Interviewer: How does a small helical protein grip a surface where greasy side chains lie among acidic and basic ones? That is the problem at this site on a DUF2218 domain-containing protein from Microbacteriaceae.

The target sequence is: MLALTATVRPTDSSLPLVLLRERLHRFEHVPVAPNRTMVLIQGVGRVLVRDEVTTLRLDAVARYEDMLDTIRAVITKEVAGSVLPESRDGLTLTWERPHTVPVELR

The starting 74-residue minibinder is: SLLERLRRLVEKLEAIPEDDVDLIDDFIVFIGHGMAYFEEQIRAGLHTGEETAEYRALKRRFDAFREAHRRRQA

This is the structural model for those sequences.
Amino acid sequence: MLALTATVRPTDSSLPLVLLRERLHRFEHVPVAPNRTMVLIQGVGRVLVRDEVTTLRLDAVARYEDMLDTIRAVITKEVAGSVLPESRDGLTLTWERPHTVPVELR
Amino acid sequence: SLLERLRRLVEKLEAIPEDDVDLIDDFIVFIGHGMAYFEEQIRAGLHTGEETAEYRALKRRFDAFREAHRRRQA
Repeated sequence: MLALTATVRPTDSSLPLVLLRERLHRFEHVPVAPNRTMVLIQGVGRVLVRDEVTTLRLDAVARYEDMLDTIRAVITKEVAGSVLPESRDGLTLTWERPHTVPVELR
Repeated sequence: SLLERLRRLVEKLEAIPEDDVDLIDDFIVFIGHGMAYFEEQIRAGLHTGEETAEYRALKRRFDAFREAHRRRQA
């Protein structure tokens, strides 16, 4: 499995982060711990959504690089869609290759 | 509820064409983690006896599917 990690932080209020959580639930999802939800992007891969209060951490896995690229594109689109057009509140999204894969993704 | 969601996921798993091995594998892992969390809830006393019995029937159904899938891949 190939892995990527996204960290999503609000620029101002946490409202866009709440909206992002809601948007991600349109995919198949299941709680796996009190602050962790597994999301299935069907035919592509899995994303562990970790709610760290002031940030959202997304740990993604997929079998192939093109599927991981697809997850990157999906998350980028959902982050952009969580920002209201007339609002100053936004989100920052950073990507990194993880050192370890969370147990829930294995 | 988590039990209703798990039931729907097992139904979706069973509808996946047998030759879509990667999708089946993804659903098995995905459902398995959700089931593990439901079992933690049972141990914590968060479910009725009826809910627990319904879950156990669902788990047997899921496990039977996993075993049949594993055998086809052997």

Designer: It has to cover nonpolar surface without leaving buried charges unpartnered. Every structure and binding effect we discuss is computed, not measured.

Interviewer: Is Leu2→Phe + Lys12→Arg likely to make the binder stickier? In its first helix, Leu2 rests on target Pro31 and Lys12 forms a salt bridge with target Glu28.

Designer: No, it is likely unchanged, so the starting design stays. Phe2 also reaches target Val30, and Arg12 keeps the bridge while hydrogen-bonding to target Gln42. However, binder Asp26 loses its bridge to target Arg46, which may offset the gains.

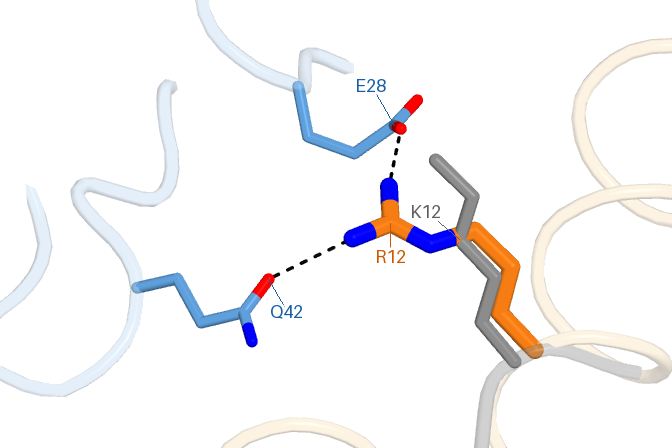
Lys12→Arg near target Glu28 and Gln42, with the old side chain gray, the new one orange and target residues blue. These views use one predicted model apiece and draw its polar contacts as dashes; a bond that most other predictions lack is treated as absent in the text.

Interviewer: In the binder's second helix, Gly34 grazes target Val30 to Val32, and Tyr37 lies along target Pro31 to Pro34. Does the Gly34→Lys + Tyr37→Trp variant lose affinity?

Designer: Yes, predicted affinity falls sharply. Lys34 hydrogen-bonds to the backbone of target His29, but Trp37 covers only target Val30 and Pro31, and the first helix loses contacts. The added bulk probably shifts the binder.

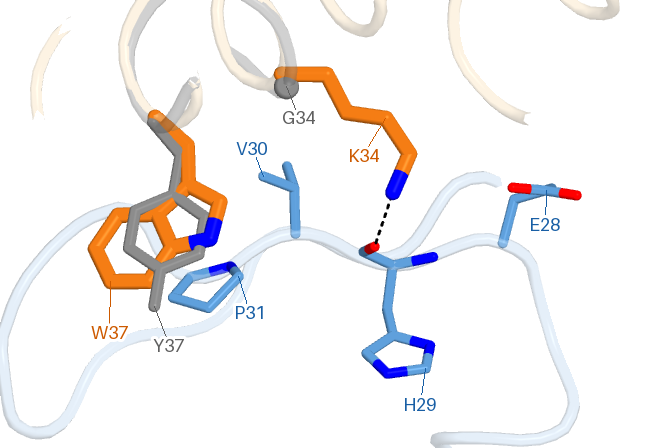
Gly34→Lys + Tyr37→Trp near target Glu28 to Pro31, with the old binder laid onto the new pose.

Interviewer: Is Phe30→His + Tyr37→Met an upgrade? Besides Tyr37, it replaces a second-helix ring spanning target Glu28 to Val30 and Met38 to Leu40.

Designer: No, it is a large predicted downgrade, with no reliable bound arrangement. A polar histidine may suit that greasy patch poorly, and methionine lacks tyrosine's flat face. Either could be responsible.

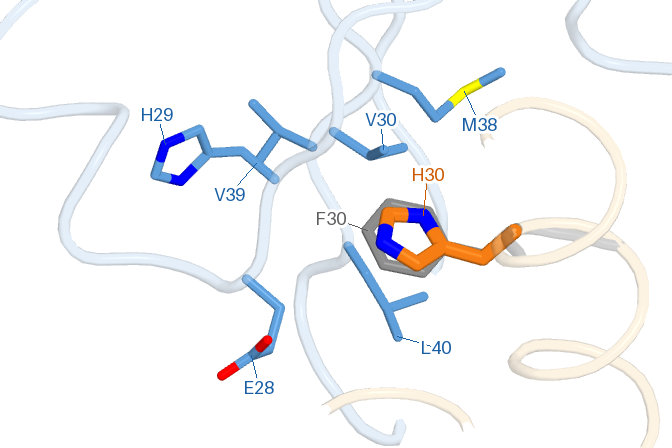
Phe30→His laid onto the earlier pose, near target Glu28 to Val30 and Met38 to Leu40.

Interviewer: Binder Arg5, in the first helix, leans on target His29 and Val30, while Gly34 has no side chain to offer. Is Arg5→Lys + Gly34→Ala likely to be stickier?

Designer: Yes, likely stickier, and it becomes the best design so far. Lys5 hydrogen-bonds to target His29, including its backbone, and Ala34 sets a methyl against target Val30. Alanine also favors helices more than glycine does. Both substitutions could contribute.

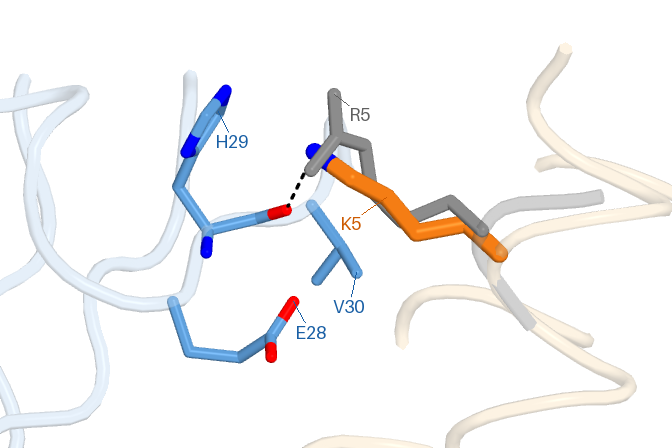
Arg5→Lys beside target Glu28, His29 and Val30.

Interviewer: Does Leu23→Ala + Glu50→Asp cost affinity? The binder's second-helix Leu23 touches target Gln42, while its third-helix Glu50 has no steady partner.

Designer: No, predicted affinity is preserved, and the best design so far stands. Neither new residue holds a steady contact, suggesting that leucine against this polar loop adds little.

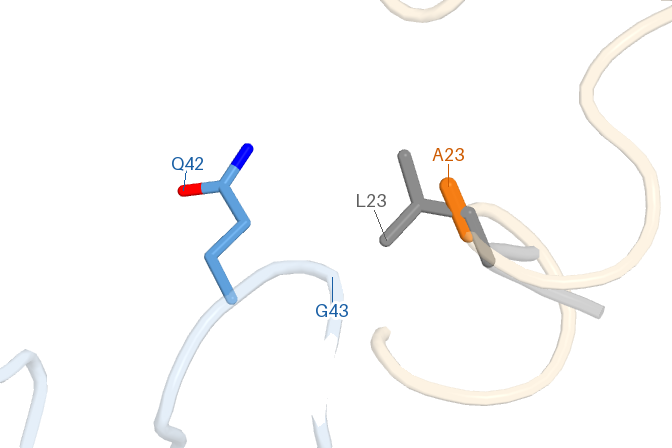
Leu23→Ala near target Gln42 and Gly43.

Interviewer: Is Lys5→His + Phe27→Ile an upgrade on the best design so far? Lys5 bonds to target His29, and Phe27, in the second helix, sits against target Leu40 and Gln42.

Designer: No, the prediction is a steep downgrade. His5 hydrogen-bonds to target Glu28 instead, and Ile27 keeps only target Leu40. Branched isoleucine may cover less surface than a ring, though the effects aren't separated.

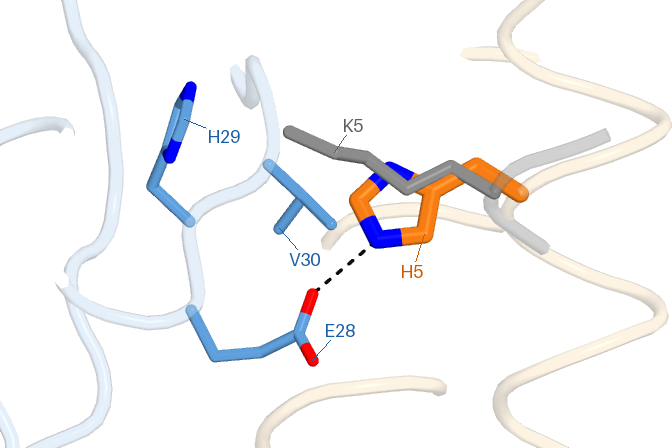
Lys5→His beside target Glu28, His29 and Val30.

Interviewer: Would Phe30→Ala + Tyr55→Phe make the binder stickier? Phe30 has that broad footprint around target Val30, Met38 and Leu40, while third-helix Tyr55 makes no lasting target contact.

Designer: Yes, it is predicted to be stickier and is now the best design so far. Ala30 still meets target Met38 and Leu40. Binder Leu9, Lys12 and Asp26 gain packing against target Val30, Glu28 and Arg46, respectively, so removing the ring may let the helices settle better. Phe55 stays off the interface, but an indirect contribution is possible.

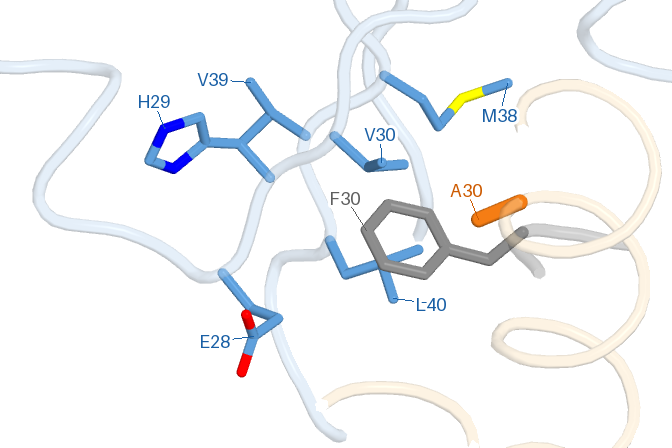
Phe30→Ala near target Glu28 to Val30 and Met38 to Leu40.

Interviewer: Does the Leu23→Gln + Phe27→Tyr variant lose affinity? Both old residues touch target Gln42, and Phe27 also covers target Leu40.

Designer: No, modelled affinity holds level, so neither is carried forward. Gln23 hydrogen-bonds to target Gln42, and Tyr27 keeps a ring on target Leu40, which may be what counts.

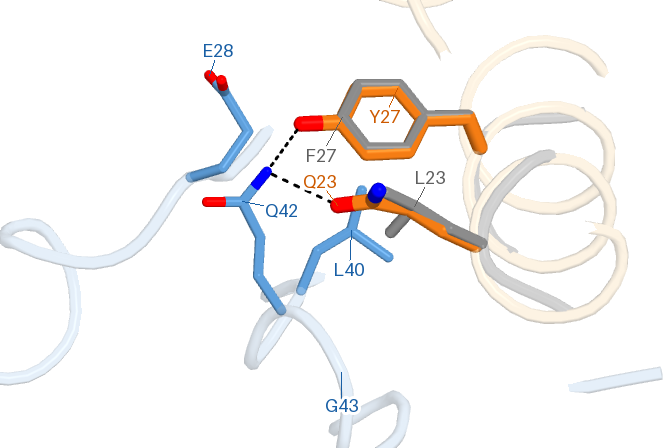
Leu23→Gln + Phe27→Tyr near target Glu28, Leu40, Gln42 and Gly43.

Interviewer: Binder Leu9, in the first helix, contacts target Glu28 and Val30, and binder Val29, in the second, contacts target Arg46. Is Leu9→Asp + Val29→Ala an upgrade?

Designer: No, it is a major computed downgrade, without a convincing pose. Aspartate would put negative charge beside target Glu28 and remove nonpolar cover from target Val30. Trimming binder Val29 may add to the damage.

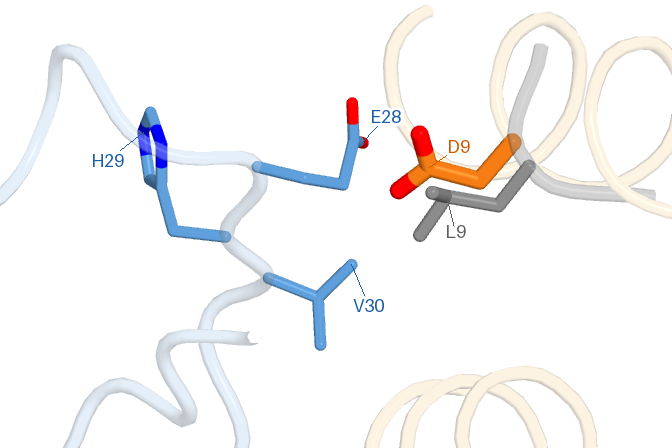
Leu9→Asp near target Glu28, His29 and Val30.

Interviewer: Is Asp25→Gln + Ala30→Met likely to add stickiness? In the second helix, Asp25 just brushes target Arg63, and Ala30 meets target Met38 and Leu40.

Designer: No, it is likely unchanged, and we keep the best design so far. Gln25 stays marginal, while Met30 additionally reaches target Val30. Position 30 apparently has room for a flexible nonpolar chain, so smallness isn't essential.

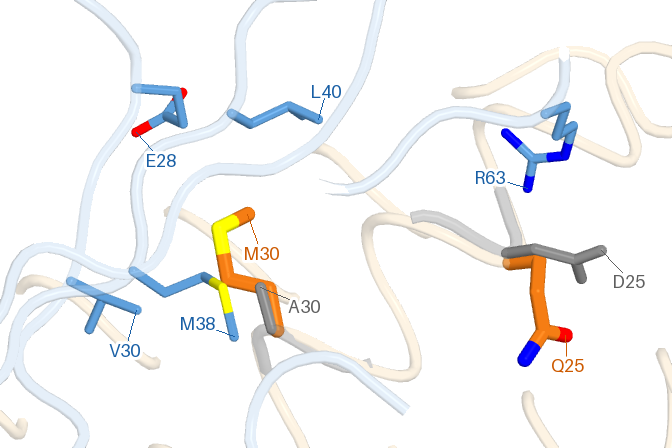
Asp25→Gln + Ala30→Met near target Glu28, Val30, Met38, Leu40 and Arg63.

Interviewer: Binder Asp26 forms salt bridges with target Arg46 and Arg63, and neighboring Phe27 lies on target Leu40 and Gln42. Is affinity lost with Asp26→Arg + Phe27→Ser?

Designer: Yes, a great deal in the prediction, and no dependable complex emerges. Arginine would face like charges, and serine is too small and polar to replace the ring. Both plausibly hurt.

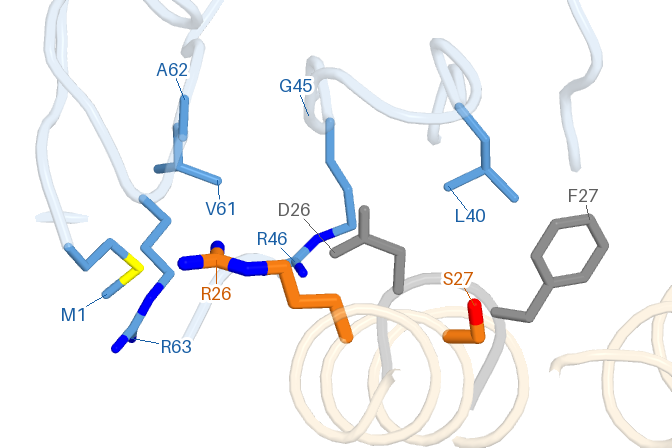
Asp26→Arg + Phe27→Ser near target Leu40, Gly45, Arg46 and Arg63.

Interviewer: Is Lys5→Ile + Tyr37→Phe an upgrade? Lys5 now bridges to target Glu28 and touches target His29 and Val30, while Tyr37 follows target Pro31 to Pro34.

Designer: No, it is a predicted sideways move and isn't adopted. Phe37 retains the same partners, so the hydroxyl looks dispensable. Ile5 touches only target Val30, suggesting that lysine's polar bonds are replaceable too.

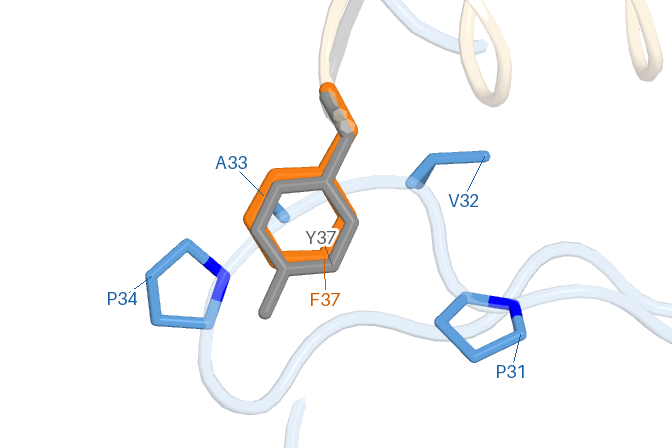
Tyr37→Phe beside target Pro31, Val32, Ala33 and Pro34.

Interviewer: Is Leu9→Arg + Tyr37→Met likely to be stickier? It replaces the leucine on target Glu28 and Val30, and the ring along target Pro31 to Pro34.

Designer: No, likely far less sticky, with no trustworthy pose. Arginine could in principle pair with target Glu28, but may sit badly against target Val30. Met37 also appeared in an earlier steep loss, so I can't blame the charge alone.

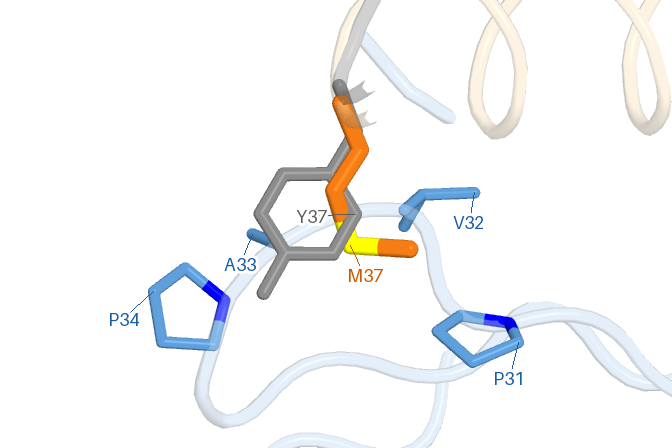
Tyr37→Met laid onto the earlier pose, beside target Pro31 to Pro34.

Interviewer: Does Ala34→Tyr + Tyr37→His give up affinity? Ala34 sits against target Val30, one helical turn from where Tyr37 meets target Pro31 to Pro34.

Designer: Yes, predicted affinity drops heavily, and the binder's placement becomes uncertain. Tyrosine may crowd the space a methyl fills, while histidine offers a smaller, more polar ring at position 37.

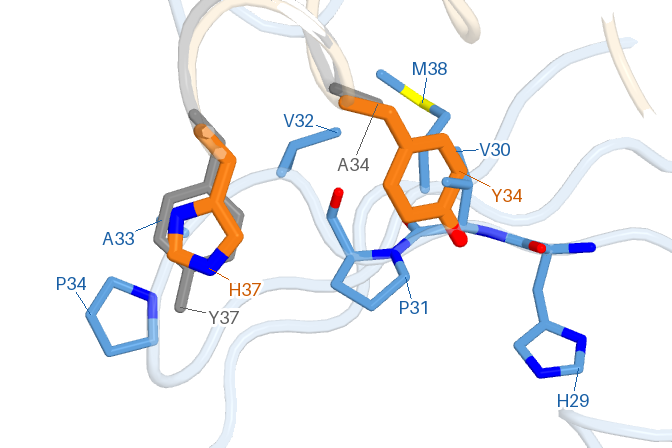
Ala34→Tyr + Tyr37→His laid onto the earlier pose, near target His29 to Pro34 and Met38.

Interviewer: Is Leu2→Arg + Phe27→Leu an upgrade? Leu2 covers target Pro31, and Phe27 covers target Leu40 and Gln42.

Designer: No, it is a predicted downgrade. Arg2 hardly reaches target Pro31, Leu27 only skims target Leu40, and binder Lys5 and Lys12 lose packing. Being greasy may not be enough at position 27.

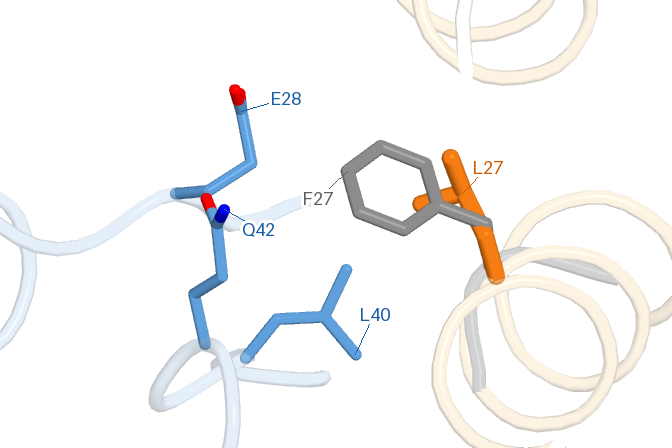
Phe27→Leu near target Glu28, Leu40 and Gln42.

Interviewer: Would Lys12→Leu + Tyr37→Asn be stickier? Lys12 pairs with target Glu28, and Tyr37 lies over target Pro31 to Pro34.

Designer: No, it is expected to be much less sticky. Leu12 cannot form a salt bridge and scarcely meets target Glu28. Asn37 touches target Val32 and hydrogen-bonds to the backbone of target Pro31, which apparently can't offset the lost ring and charge pair.

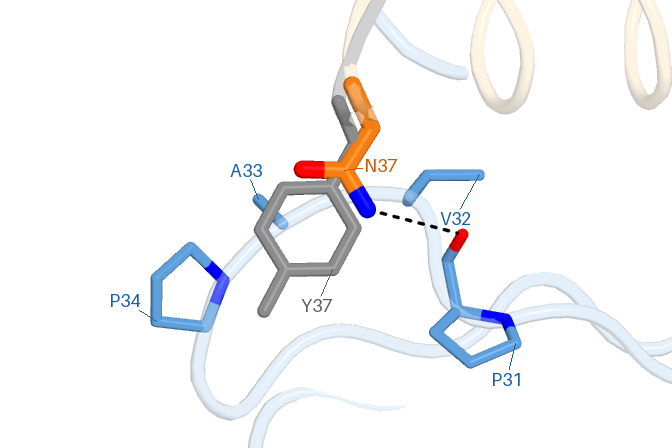
Tyr37→Asn beside target Pro31, Val32, Ala33 and Pro34.

Interviewer: Does the Asp26→Thr + Phe27→Met variant lose affinity? Asp26 engages target Arg46 and Arg63, and Phe27 target Leu40 and Gln42.

Designer: Yes, the computed loss is large. Both new side chains make only glancing contact, and binder Val29 slips off target Arg46. No charge is reversed here, so simply removing the acid and the ring seems enough to loosen this region.

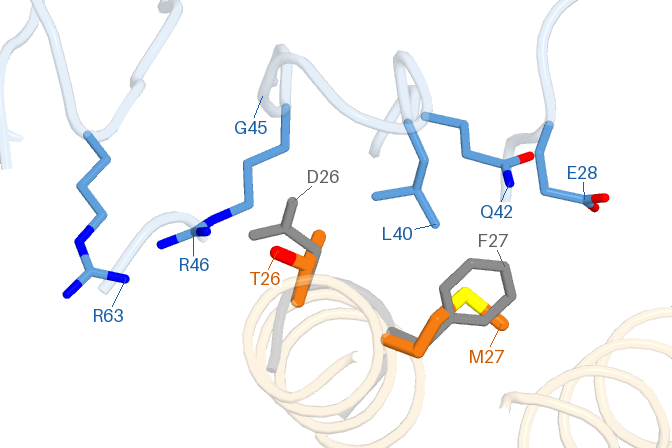
Asp26→Thr + Phe27→Met near target Glu28, Leu40, Gln42, Gly45, Arg46 and Arg63.

Interviewer: Is Asp22→Trp + Val29→Gln an upgrade? In the second helix, Asp22 holds target Arg63 through a salt bridge and a backbone hydrogen bond, and Val29 leans on target Arg46.

Designer: No, the prediction is a sideways move, so it isn't kept. Trp22 spreads over target Arg63, Tyr64 and Met67, and Gln29 still meets target Arg46. That new packing may balance the loss of the bridges from binder positions 22 and 26 to target Arg63, and of binder His33's hold on target Val103.

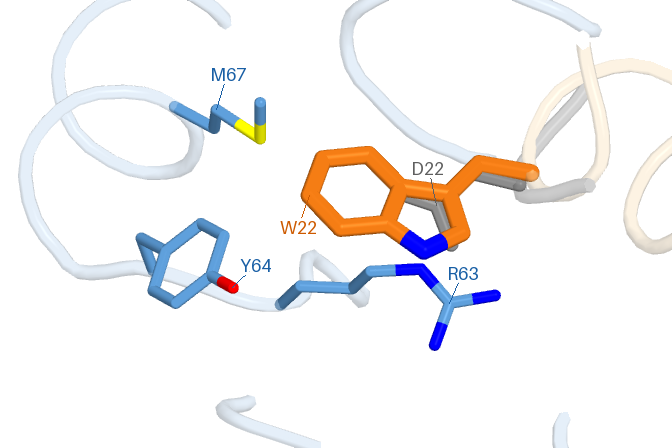
Asp22→Trp beside target Arg63, Tyr64 and Met67.

Interviewer: Which design comes out best overall?

Designer: The one carrying Arg5→Lys + Phe30→Ala + Gly34→Ala + Tyr55→Phe. It is predicted to bind far better than the starting design, with a confidently modelled interface.

Its sequence is: SLLEKLRRLVEKLEAIPEDDVDLIDDFIVAIGHAMAYFEEQIRAGLHTGEETAEFRALKRRFDAFREAHRRRQA

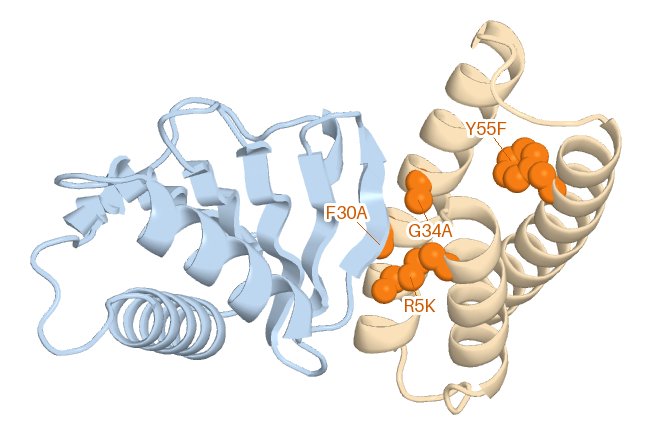
The final complex, with the target pale blue, the binder pale orange and side chains that differ from the start as orange spheres.

Interviewer: What does this target want from a binder?

Designer: The substitutions came in pairs, so individual roles are inferred. The predictions favor phenylalanine or tyrosine at binder position 27, over target Leu40, and at 37, along target Pro31 to Pro34. Between them, they favor alanine at 34 and alanine or methionine at 30. Leu9 supplies nonpolar cover for target Val30, and His33 bonds to the backbone of target Val103 and Glu104, though it is never varied.

Around that core, they favor an acid at binder position 26 facing target Arg46 and Arg63, and a base at 12 facing target Glu28. Positions 22, 23 and 25 look more forgiving. They argue against charge at 9, bulk at 34, and giving up either the acid at 26 or the six-membered rings at 27 and 37.